# Editing a minibinder against a cyanobacterial nuclease

Target, a nuclease from Cyanobacteriota: MNRATLSLTGLILLLSFPTTATAQSRTTVEVVSTGDGDTLTVKEDGEQFTVRLSCIDAPESTQRGGQASADRLKQLLPKGTNVELRTIEQDRYGRTIAEAYKNGVSVNLQLVQEGQAVVYDKYLDACESRQQKYLDTEARAKSREIGFWAITPQVRKLVTCQVA

Starting binder: QLGGYDRDDPAFRAFVAFLDTALLYYEEFLEALEEGDTPAARAIYEHMLREYRANQRRFAPYRDIMDEEYLELLRLAEEALQ

This is the structural model for those sequences.
Amino acid sequence: MNRATLSLTGLILLLSFPTTATAQSRTTVEVVSTGDGDTLTVKEDGEQFTVRLSCIDAPESTQRGGQASADRLKQLLPKGTNVELRTIEQDRYGRTIAEAYKNGVSVNLQLVQEGQAVVYDKYLDACESRQQKYLDTEARAKSREIGFWAITPQVRKLVTCQVA
Amino acid sequence: QLGGYDRDDPAFRAFVAFLDTALLYYEEFLEALEEGDTPAARAIYEHMLREYRANQRRFAPYRDIMDEEYLELLRLAEEALQ
Repeated sequence: MNRATLSLTGLILLLSFPTTATAQSRTTVEVVSTGDGDTLTVKEDGEQFTVRLSCIDAPESTQRGGQASADRLKQLLPKGTNVELRTIEQDRYGRTIAEAYKNGVSVNLQLVQEGQAVVYDKYLDACESRQQKYLDTEARAKSREIGFWAITPQVRKLVTCQVA
Repeated sequence: QLGGYDRDDPAFRAFVAFLDTALLYYEEFLEALEEGDTPAARAIYEHMLREYRANQRRFAPYRDIMDEEYLELLRLAEEALQ
């Protein structure tokens, strides 16, 4: 939260902080389909493109735990759903790296909370200022033994990433 | 207040996840308010309220805990929005 400072001296106004500049630009898109637990296809004004959910990693749908993650993402974001994207960057494959919001709540974080995705620790910069929230959310899911964290240690190693 | 329940019961584990998700929503609500994004904060509050109402039958065995924890988050959020 930023606050503009009004001052009678005038010179202090040069130190004021904008209040609206911190809002991230979000765009509304429509879900066309979902893939693995961290990937979906969307459209905006008729143009389709691939979104890779930022900051998280889900097992591939062909691996143990991957179908559950993919099914959960599809349940959260069925075809025709409107979502808001906060785009961070595009990757070298042309995918849009973004945090996806439904009803104001990050689907990325919700998947981590439910043990359906892990924090992508090799590139924590993709979390930007939200790194600690993602790590705390993952720690909570792990301590509650939810989703991936509810299964045997051998399977956990197959579907989880190392924390750097 | 979860010590009297079977930790391996899938229904109980789903309920704990539901409460943890409510807390996550509330934290996101507070961040939206701190950023001055009142429309986003209100959208989160309305979603939390819909989830609370929609899950009453599903989590009926845990109603005392839900009313103590989830409803309290809703009351705090509503107060912050006025």

All structures and effects here are computed, not measured, by comparing predicted interfaces.

## E35V

The template, meaning the best design so far, is initially the starting binder. Its Glu35, in helix 1, only grazes target Thr19. Can the E35V candidate out-bind it? No, the prediction is a tie, so the template stays. Valine makes no lasting contact, and this peripheral position seems to contribute little.

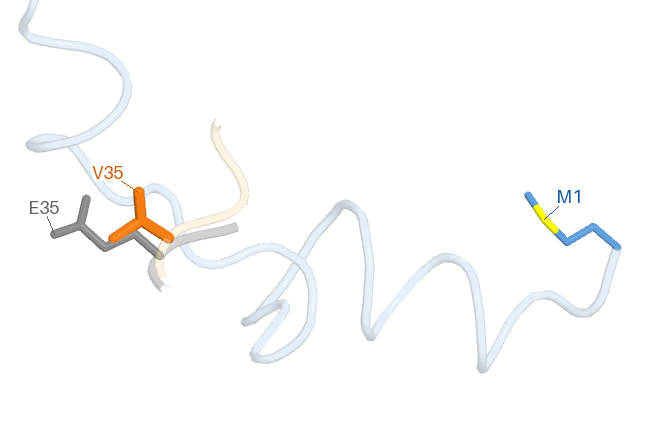
E35V near target Met1, with the old side chain gray, the new one orange and target residues blue. The close-ups each come from a single predicted structure, whose polar contacts are dashed; a bond that most other predictions lack is treated as absent in the text.

## E27K

Binder Glu27, in helix 1, forms a salt bridge with target Arg140. Is there any binding benefit from E27K? None. It is a large predicted liability, leaving no reliable pose. Reversing the charge probably turns attraction to the arginine into repulsion.

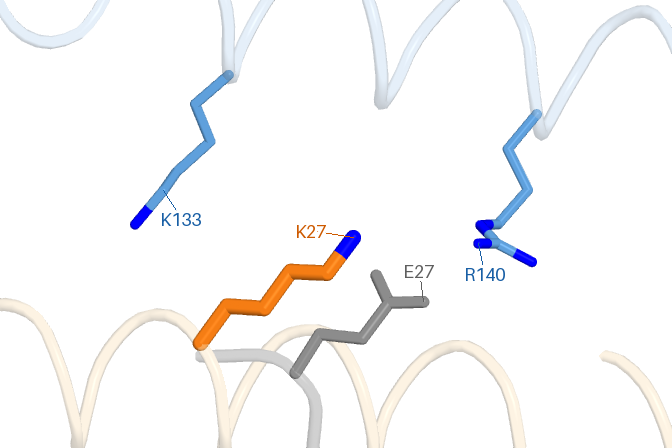
E27K with target Lys133 and Arg140.

## L24S

Leu24, in the binder's first helix, packs against target Leu109 and Gln113. What happens to binding when the binder carries L24S? It probably deteriorates sharply, and the binder cannot be placed with confidence. Small, polar serine likely leaves this hydrophobic contact unfilled.

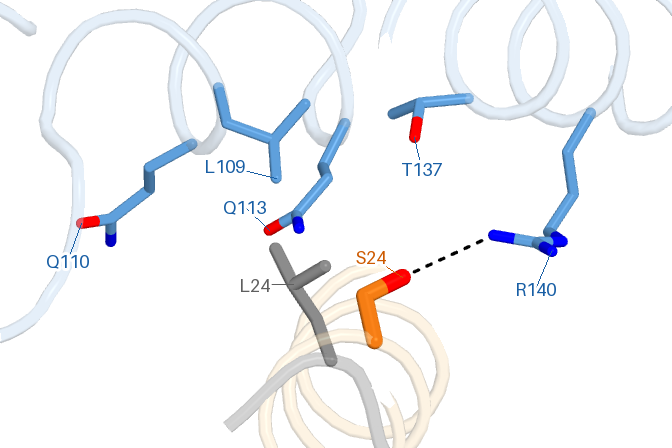
L24S with target Leu109, Gln110 and Gln113.

## E28P

Binder Glu28, in helix 1, pairs with target Arg130 and Lys133. Can the E28P candidate out-bind the template? No, it is predicted to fall far short, with no dependable pose. Proline cannot form those salt bridges, and it lacks the backbone NH that a regular helix needs. Either could be responsible.

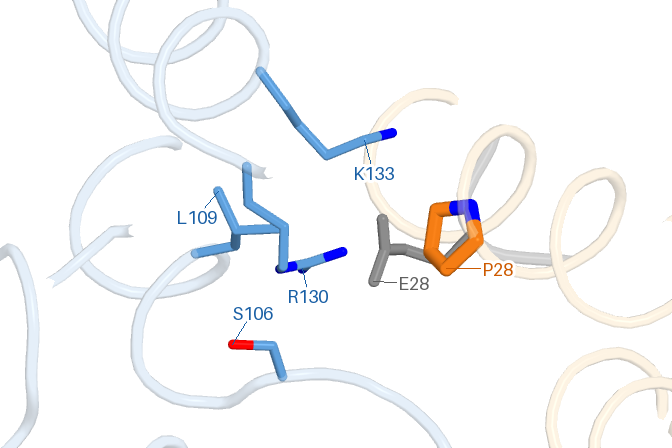
E28P, laid onto the earlier design's pose, with target Arg130 and Lys133.

## L23R and L24T

In helix 1, binder Leu23 just brushes target Arg140, while Leu24 rests on target Leu109 and Gln113. Is there any benefit from L23R with L24T? None. The pair is a severe predicted liability, and the pose becomes uncertain. Threonine may repeat serine's packing problem, and the new arginine may repel target Arg140, but their effects cannot be separated.

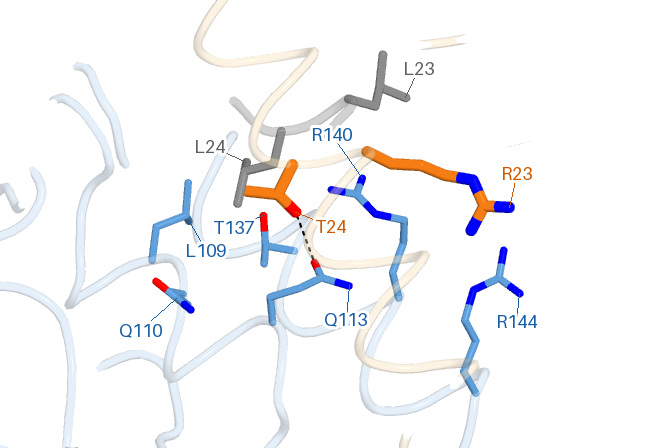
L23R and L24T with target Leu109, Gln113 and Arg140.

## I44V

Binder Ile44, in helix 2, lies against Gly104 and Val105 in a target loop. What happens to binding with I44V? It probably improves, and this candidate becomes the template.

Valine keeps both contacts, but the pose shifts. Binder Glu27 gains a backbone hydrogen bond with target Lys133, and binder Glu35 a salt bridge with target Arg86. Removing one carbon may let the helix settle more comfortably against the loop.

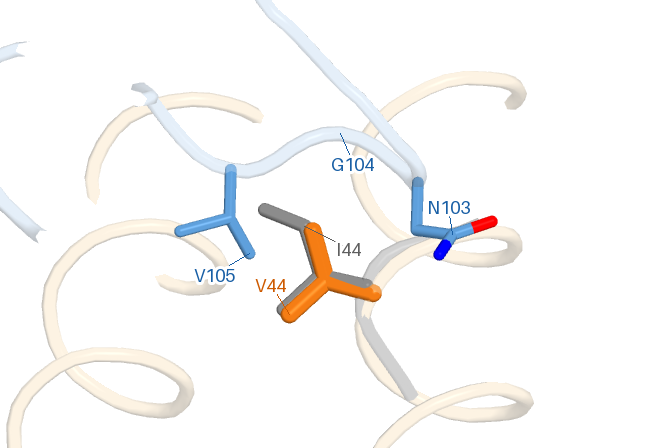
I44V with target Asn103, Gly104 and Val105.

## D20F

Binder Asp20, in helix 1, touches target Arg140, forms a salt bridge with target Arg144 and makes a backbone hydrogen bond with target Gln113. Can the D20F candidate out-bind the template? Yes, by a wide predicted margin, and the edit is carried forward.

In a shifted pose, phenylalanine packs against target Leu8, Leu11, Ile146 and both arginines. Binder Leu23 now packs on target Arg140, while binder Arg13 and Val16 let go of target Arg144. Arginines offer flat faces and hydrocarbon stems as well as charge, so a ring buried among them and their hydrophobic neighbors is plausibly worth more than the salt bridge.

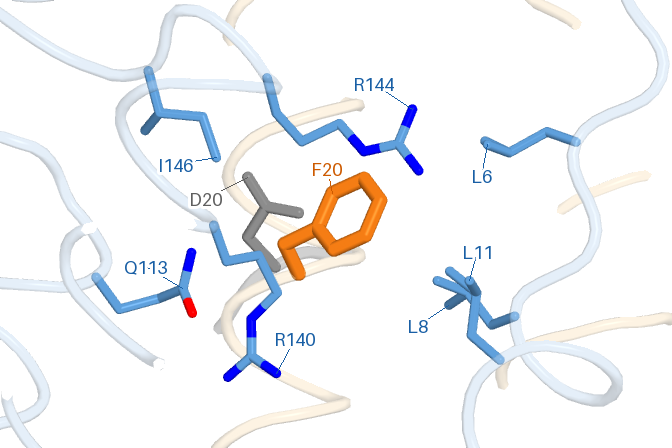
D20F, with the old binder laid onto the new pose, near target Leu8, Leu11, Arg140, Arg144 and Ile146.

## Y25M and H47Y

Binder Tyr25, in helix 1, touches target Val105 and hydrogen-bonds to target Gln110. Binder His47, in helix 2, both touches and hydrogen-bonds to target Asn103. Is there any benefit from Y25M with H47Y? Yes, a predicted benefit, and both edits join the template.

Met25 keeps only the Val105 contact, while Tyr47 spreads across target Lys102, Asn103 and Val105. Elsewhere, binder Arg13 pairs with target Glu145 and binder Thr21 hydrogen-bonds to target Glu114, though binder Arg50 releases target Asn103. Broader packing may outweigh the lost hydrogen bonds, but neither edit can take the credit alone.

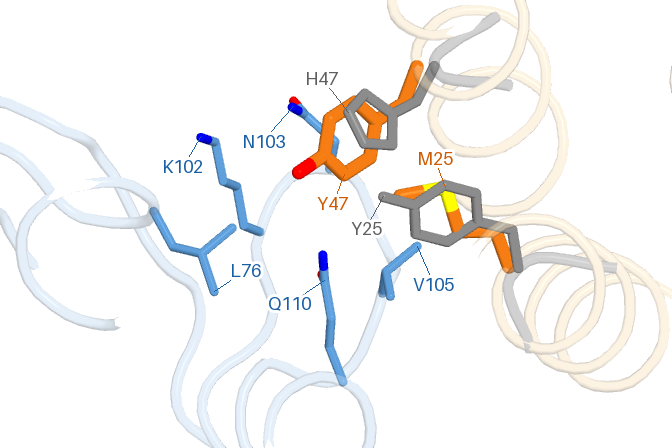
Y25M and H47Y with target Lys102, Asn103, Val105 and Gln110.

## V16L and F20D

Both positions lie in the binder's first helix. Val16 now has no steady partner, while Phe20 sits among target Leu8, Arg140, Arg144 and Ile146. What happens to binding with V16L and F20D? It probably deteriorates greatly.

The pose moves, Leu16 touches target Arg144, and Asp20 forms a salt bridge with that same residue. Binder Arg7 and Arg13 lose their bridges to target Glu145. Losing the ring is a likely cause, though this pair does not isolate it.

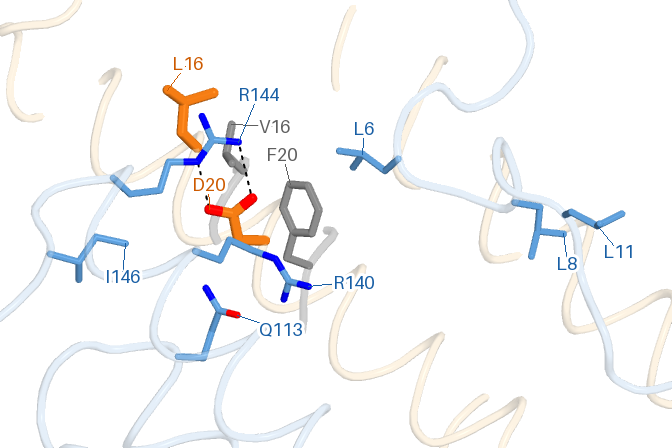
V16L and F20D with target Leu8, Arg140, Arg144 and Ile146.

## F20D

Here the only edit replaces binder Phe20, which contacts target Leu8, Ile146 and the two arginines. Can the F20D candidate out-bind the template? No, it falls far short in the prediction.

Aspartate restores the polar links to target Gln113 and Arg144 but misses Leu8 and Ile146, and the bridges to target Glu145 disappear again. This edit alone suffices for a large loss, supporting the idea that the site favors hydrophobic bulk over charge pairing.

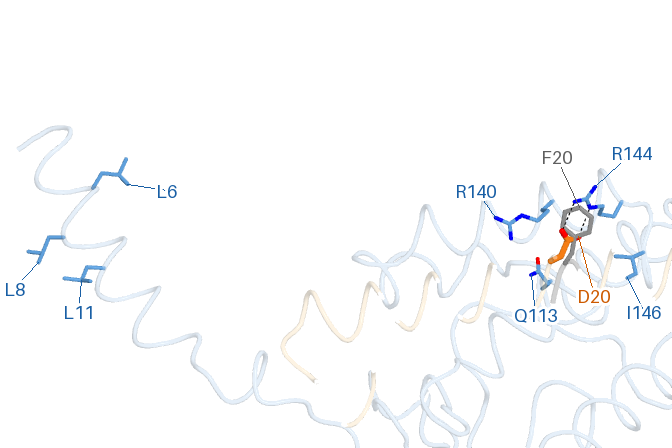
F20D with target Leu8, Gln113, Arg140, Arg144 and Ile146.

## V16L

Binder Val16 makes no consistent contact with the target. Is there any benefit from V16L by itself? None. It is a predicted liability, though a smaller one than F20D. Leucine finds no partner either, and binder Arg13 loses its salt bridge to target Glu145. The effect may be indirect, since no contact at position 16 explains it.

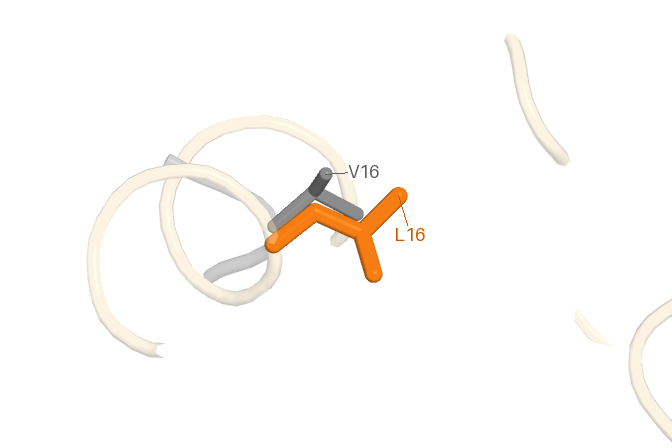
V16L, with no target residue close enough to be drawn.

## T21V and A40R

Binder Thr21, in helix 1, touches target Gln110 and hydrogen-bonds to target Glu114. Binder Ala40, in helix 2, has no regular contact. What happens to binding with T21V and A40R? It probably stays level, so neither edit is kept.

Val21 packs against both of threonine's partners without the hydrogen bond. Arg40 reaches target Tyr101 and hydrogen-bonds to the backbone of target Gly104, but comes near the like charges of target Arg86 and Arg130. Gains and costs may cancel, or both edits may matter little.

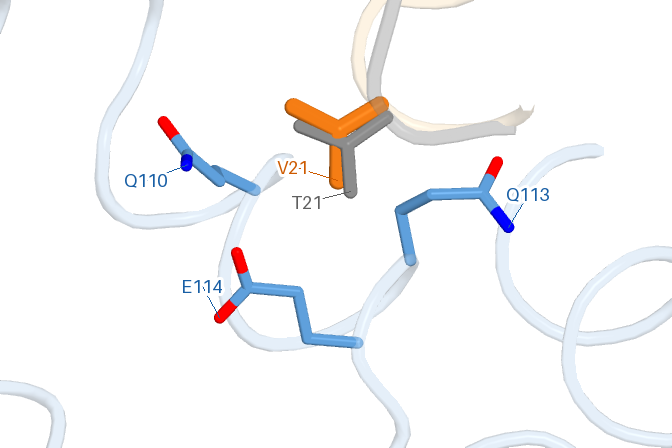
T21V with target Gln110, Gln113 and Glu114.

## E28D

In the current template, Glu28 touches target Val105, hydrogen-bonds to the backbone of target Ser106 and pairs with target Arg130. Can the E28D candidate out-bind the template? No, it is predicted to be far weaker, and no trustworthy pose emerges. Aspartate keeps the charge but is one carbon shorter. Taken with the proline result, this suggests that the position needs glutamate's reach, and perhaps its comfort in a helix.

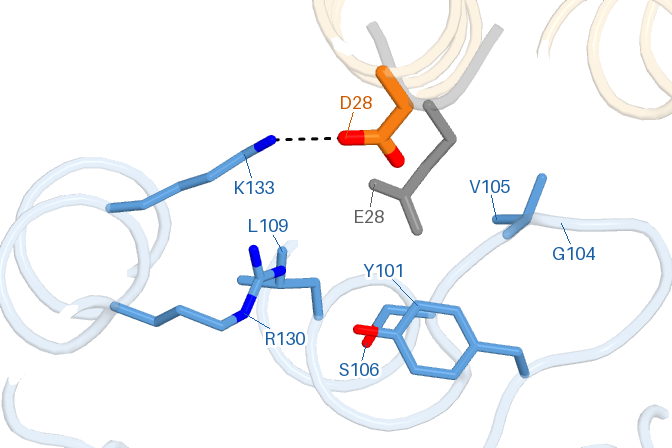
E28D with target Val105, Ser106, Arg130 and Lys133.

## G4Q and F20D

Gly4 sits in a binder loop without a stable target contact, while binder Phe20 packs on target Leu8, Arg140, Arg144 and Ile146. Is there any benefit from G4Q with F20D? None. Together they are a major predicted liability.

Gln4 finds no partner, the pose shifts, and Asp20 again trades the Leu8 and Ile146 contacts for polar ones. F20D alone causes a large loss, and G4Q evidently does not rescue it.

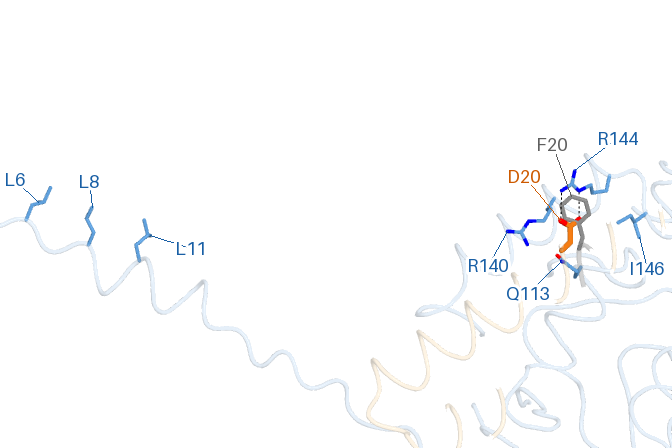
F20D with target Leu8, Gln113, Arg140, Arg144 and Ile146.

## Y47N

Binder Tyr47 covers Lys102, Asn103 and Val105 on the target loop. What happens to binding with Y47N? It probably deteriorates a great deal. Asparagine reaches only target Asn103, and binder Ala43 and Val44 lose packing and a backbone hydrogen bond, respectively, with that residue. The large ring likely helps hold helix 2 against the loop.

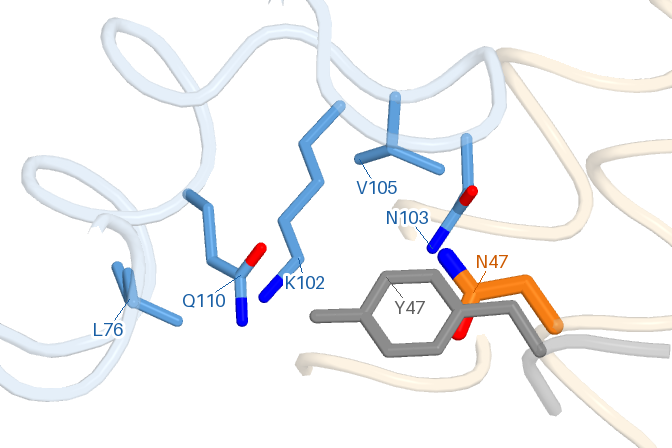
Y47N with target Lys102, Asn103 and Val105.

## Y47Q

Glutamine, one carbon longer than asparagine, now replaces the binder tyrosine that spans target Lys102, Asn103 and Val105. Can the Y47Q candidate out-bind the template? No, its predicted binding falls far short.

Gln47 makes only a hydrogen bond to target Asn103, and binder Glu28 loses its packing on target Val105. Neither amide matches tyrosine, which suggests that broad surface contact counts for more here than hydrogen bonding.

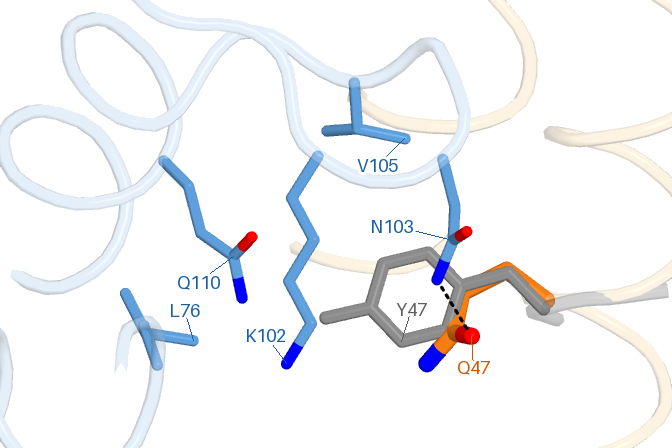
Y47Q with target Lys102, Asn103 and Val105.

## V16L and R63A

Neither binder Val16, in helix 1, nor binder Arg63, in helix 3, steadily touches the target. Is there any benefit from V16L with R63A? None. The predicted liability is large.

The new residues make no lasting contacts either, yet binder Phe20 and Leu23 come away from target Arg140, and binder Arg13 from target Glu145. The loss exceeds that of V16L alone, so Arg63 may support the binder's own structure, but it is never edited separately.

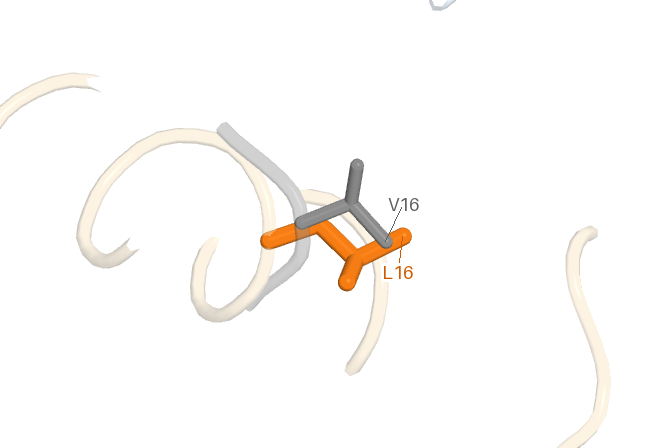
V16L, with no target residue near enough to appear.

## L23H

In the template, Leu23 packs against target Arg140. What happens to binding with L23H? It probably deteriorates steeply.

Histidine makes no steady contact and the pose shifts, parting binder Phe20 from target Arg140, Thr21 from target Glu114 and Glu27 from target Lys133. Leucine's nonpolar surface probably helps seat this stretch of helix, which would also fit the earlier loss with the pair containing L23R.

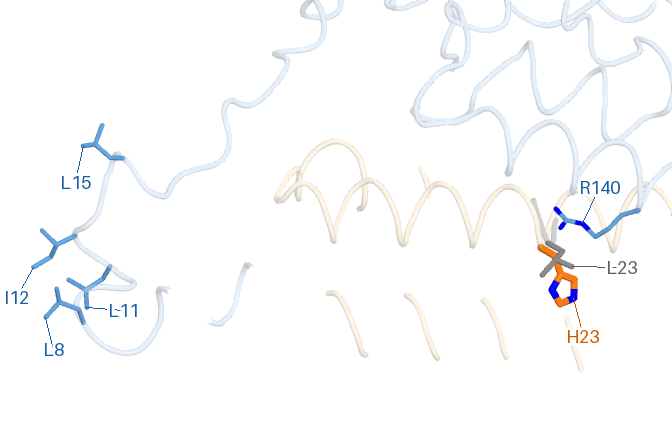
L23H with target Leu8, Leu11, Leu15 and Arg140.

## The best design

The best design carries D20F, Y25M, I44V and H47Y. It is predicted to bind far better than the starting binder, with a confidently modelled interface.

Its sequence: QLGGYDRDDPAFRAFVAFLFTALLMYEEFLEALEEGDTPAARAVYEYMLREYRANQRRFAPYRDIMDEEYLELLRLAEEALQ

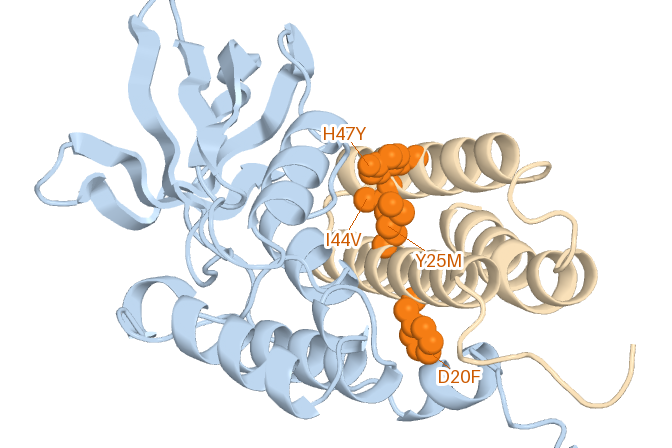
The final complex, with the target pale blue, the binder pale orange and side chains that differ from the start as orange spheres.

## What this target wants

On binder helix 1, the predictions favor a hydrophobic center: phenylalanine at 20 against target Leu8, Arg140, Arg144 and Ile146, leucine at 23 against target Arg140, and leucine at 24 against target Leu109, Gln110 and Gln113. Beside it they favor glutamates, at 27 for target Lys133 and Arg140, and at 28 for target Ser106 and Arg130.

On helix 2, they favor valine at 44 and tyrosine at 47, packed against the target loop from Lys102 to Val105. Methionine at 25 also touches this loop, though its separate value is unknown.

They argue against aspartate at 20, polar replacements at 23 or 24, lysine at 27, proline or aspartate at 28, and amides at 47. Lack of contact does not make a position free to change: valine is tolerated at 35, but leucine at 16 lowers predicted binding.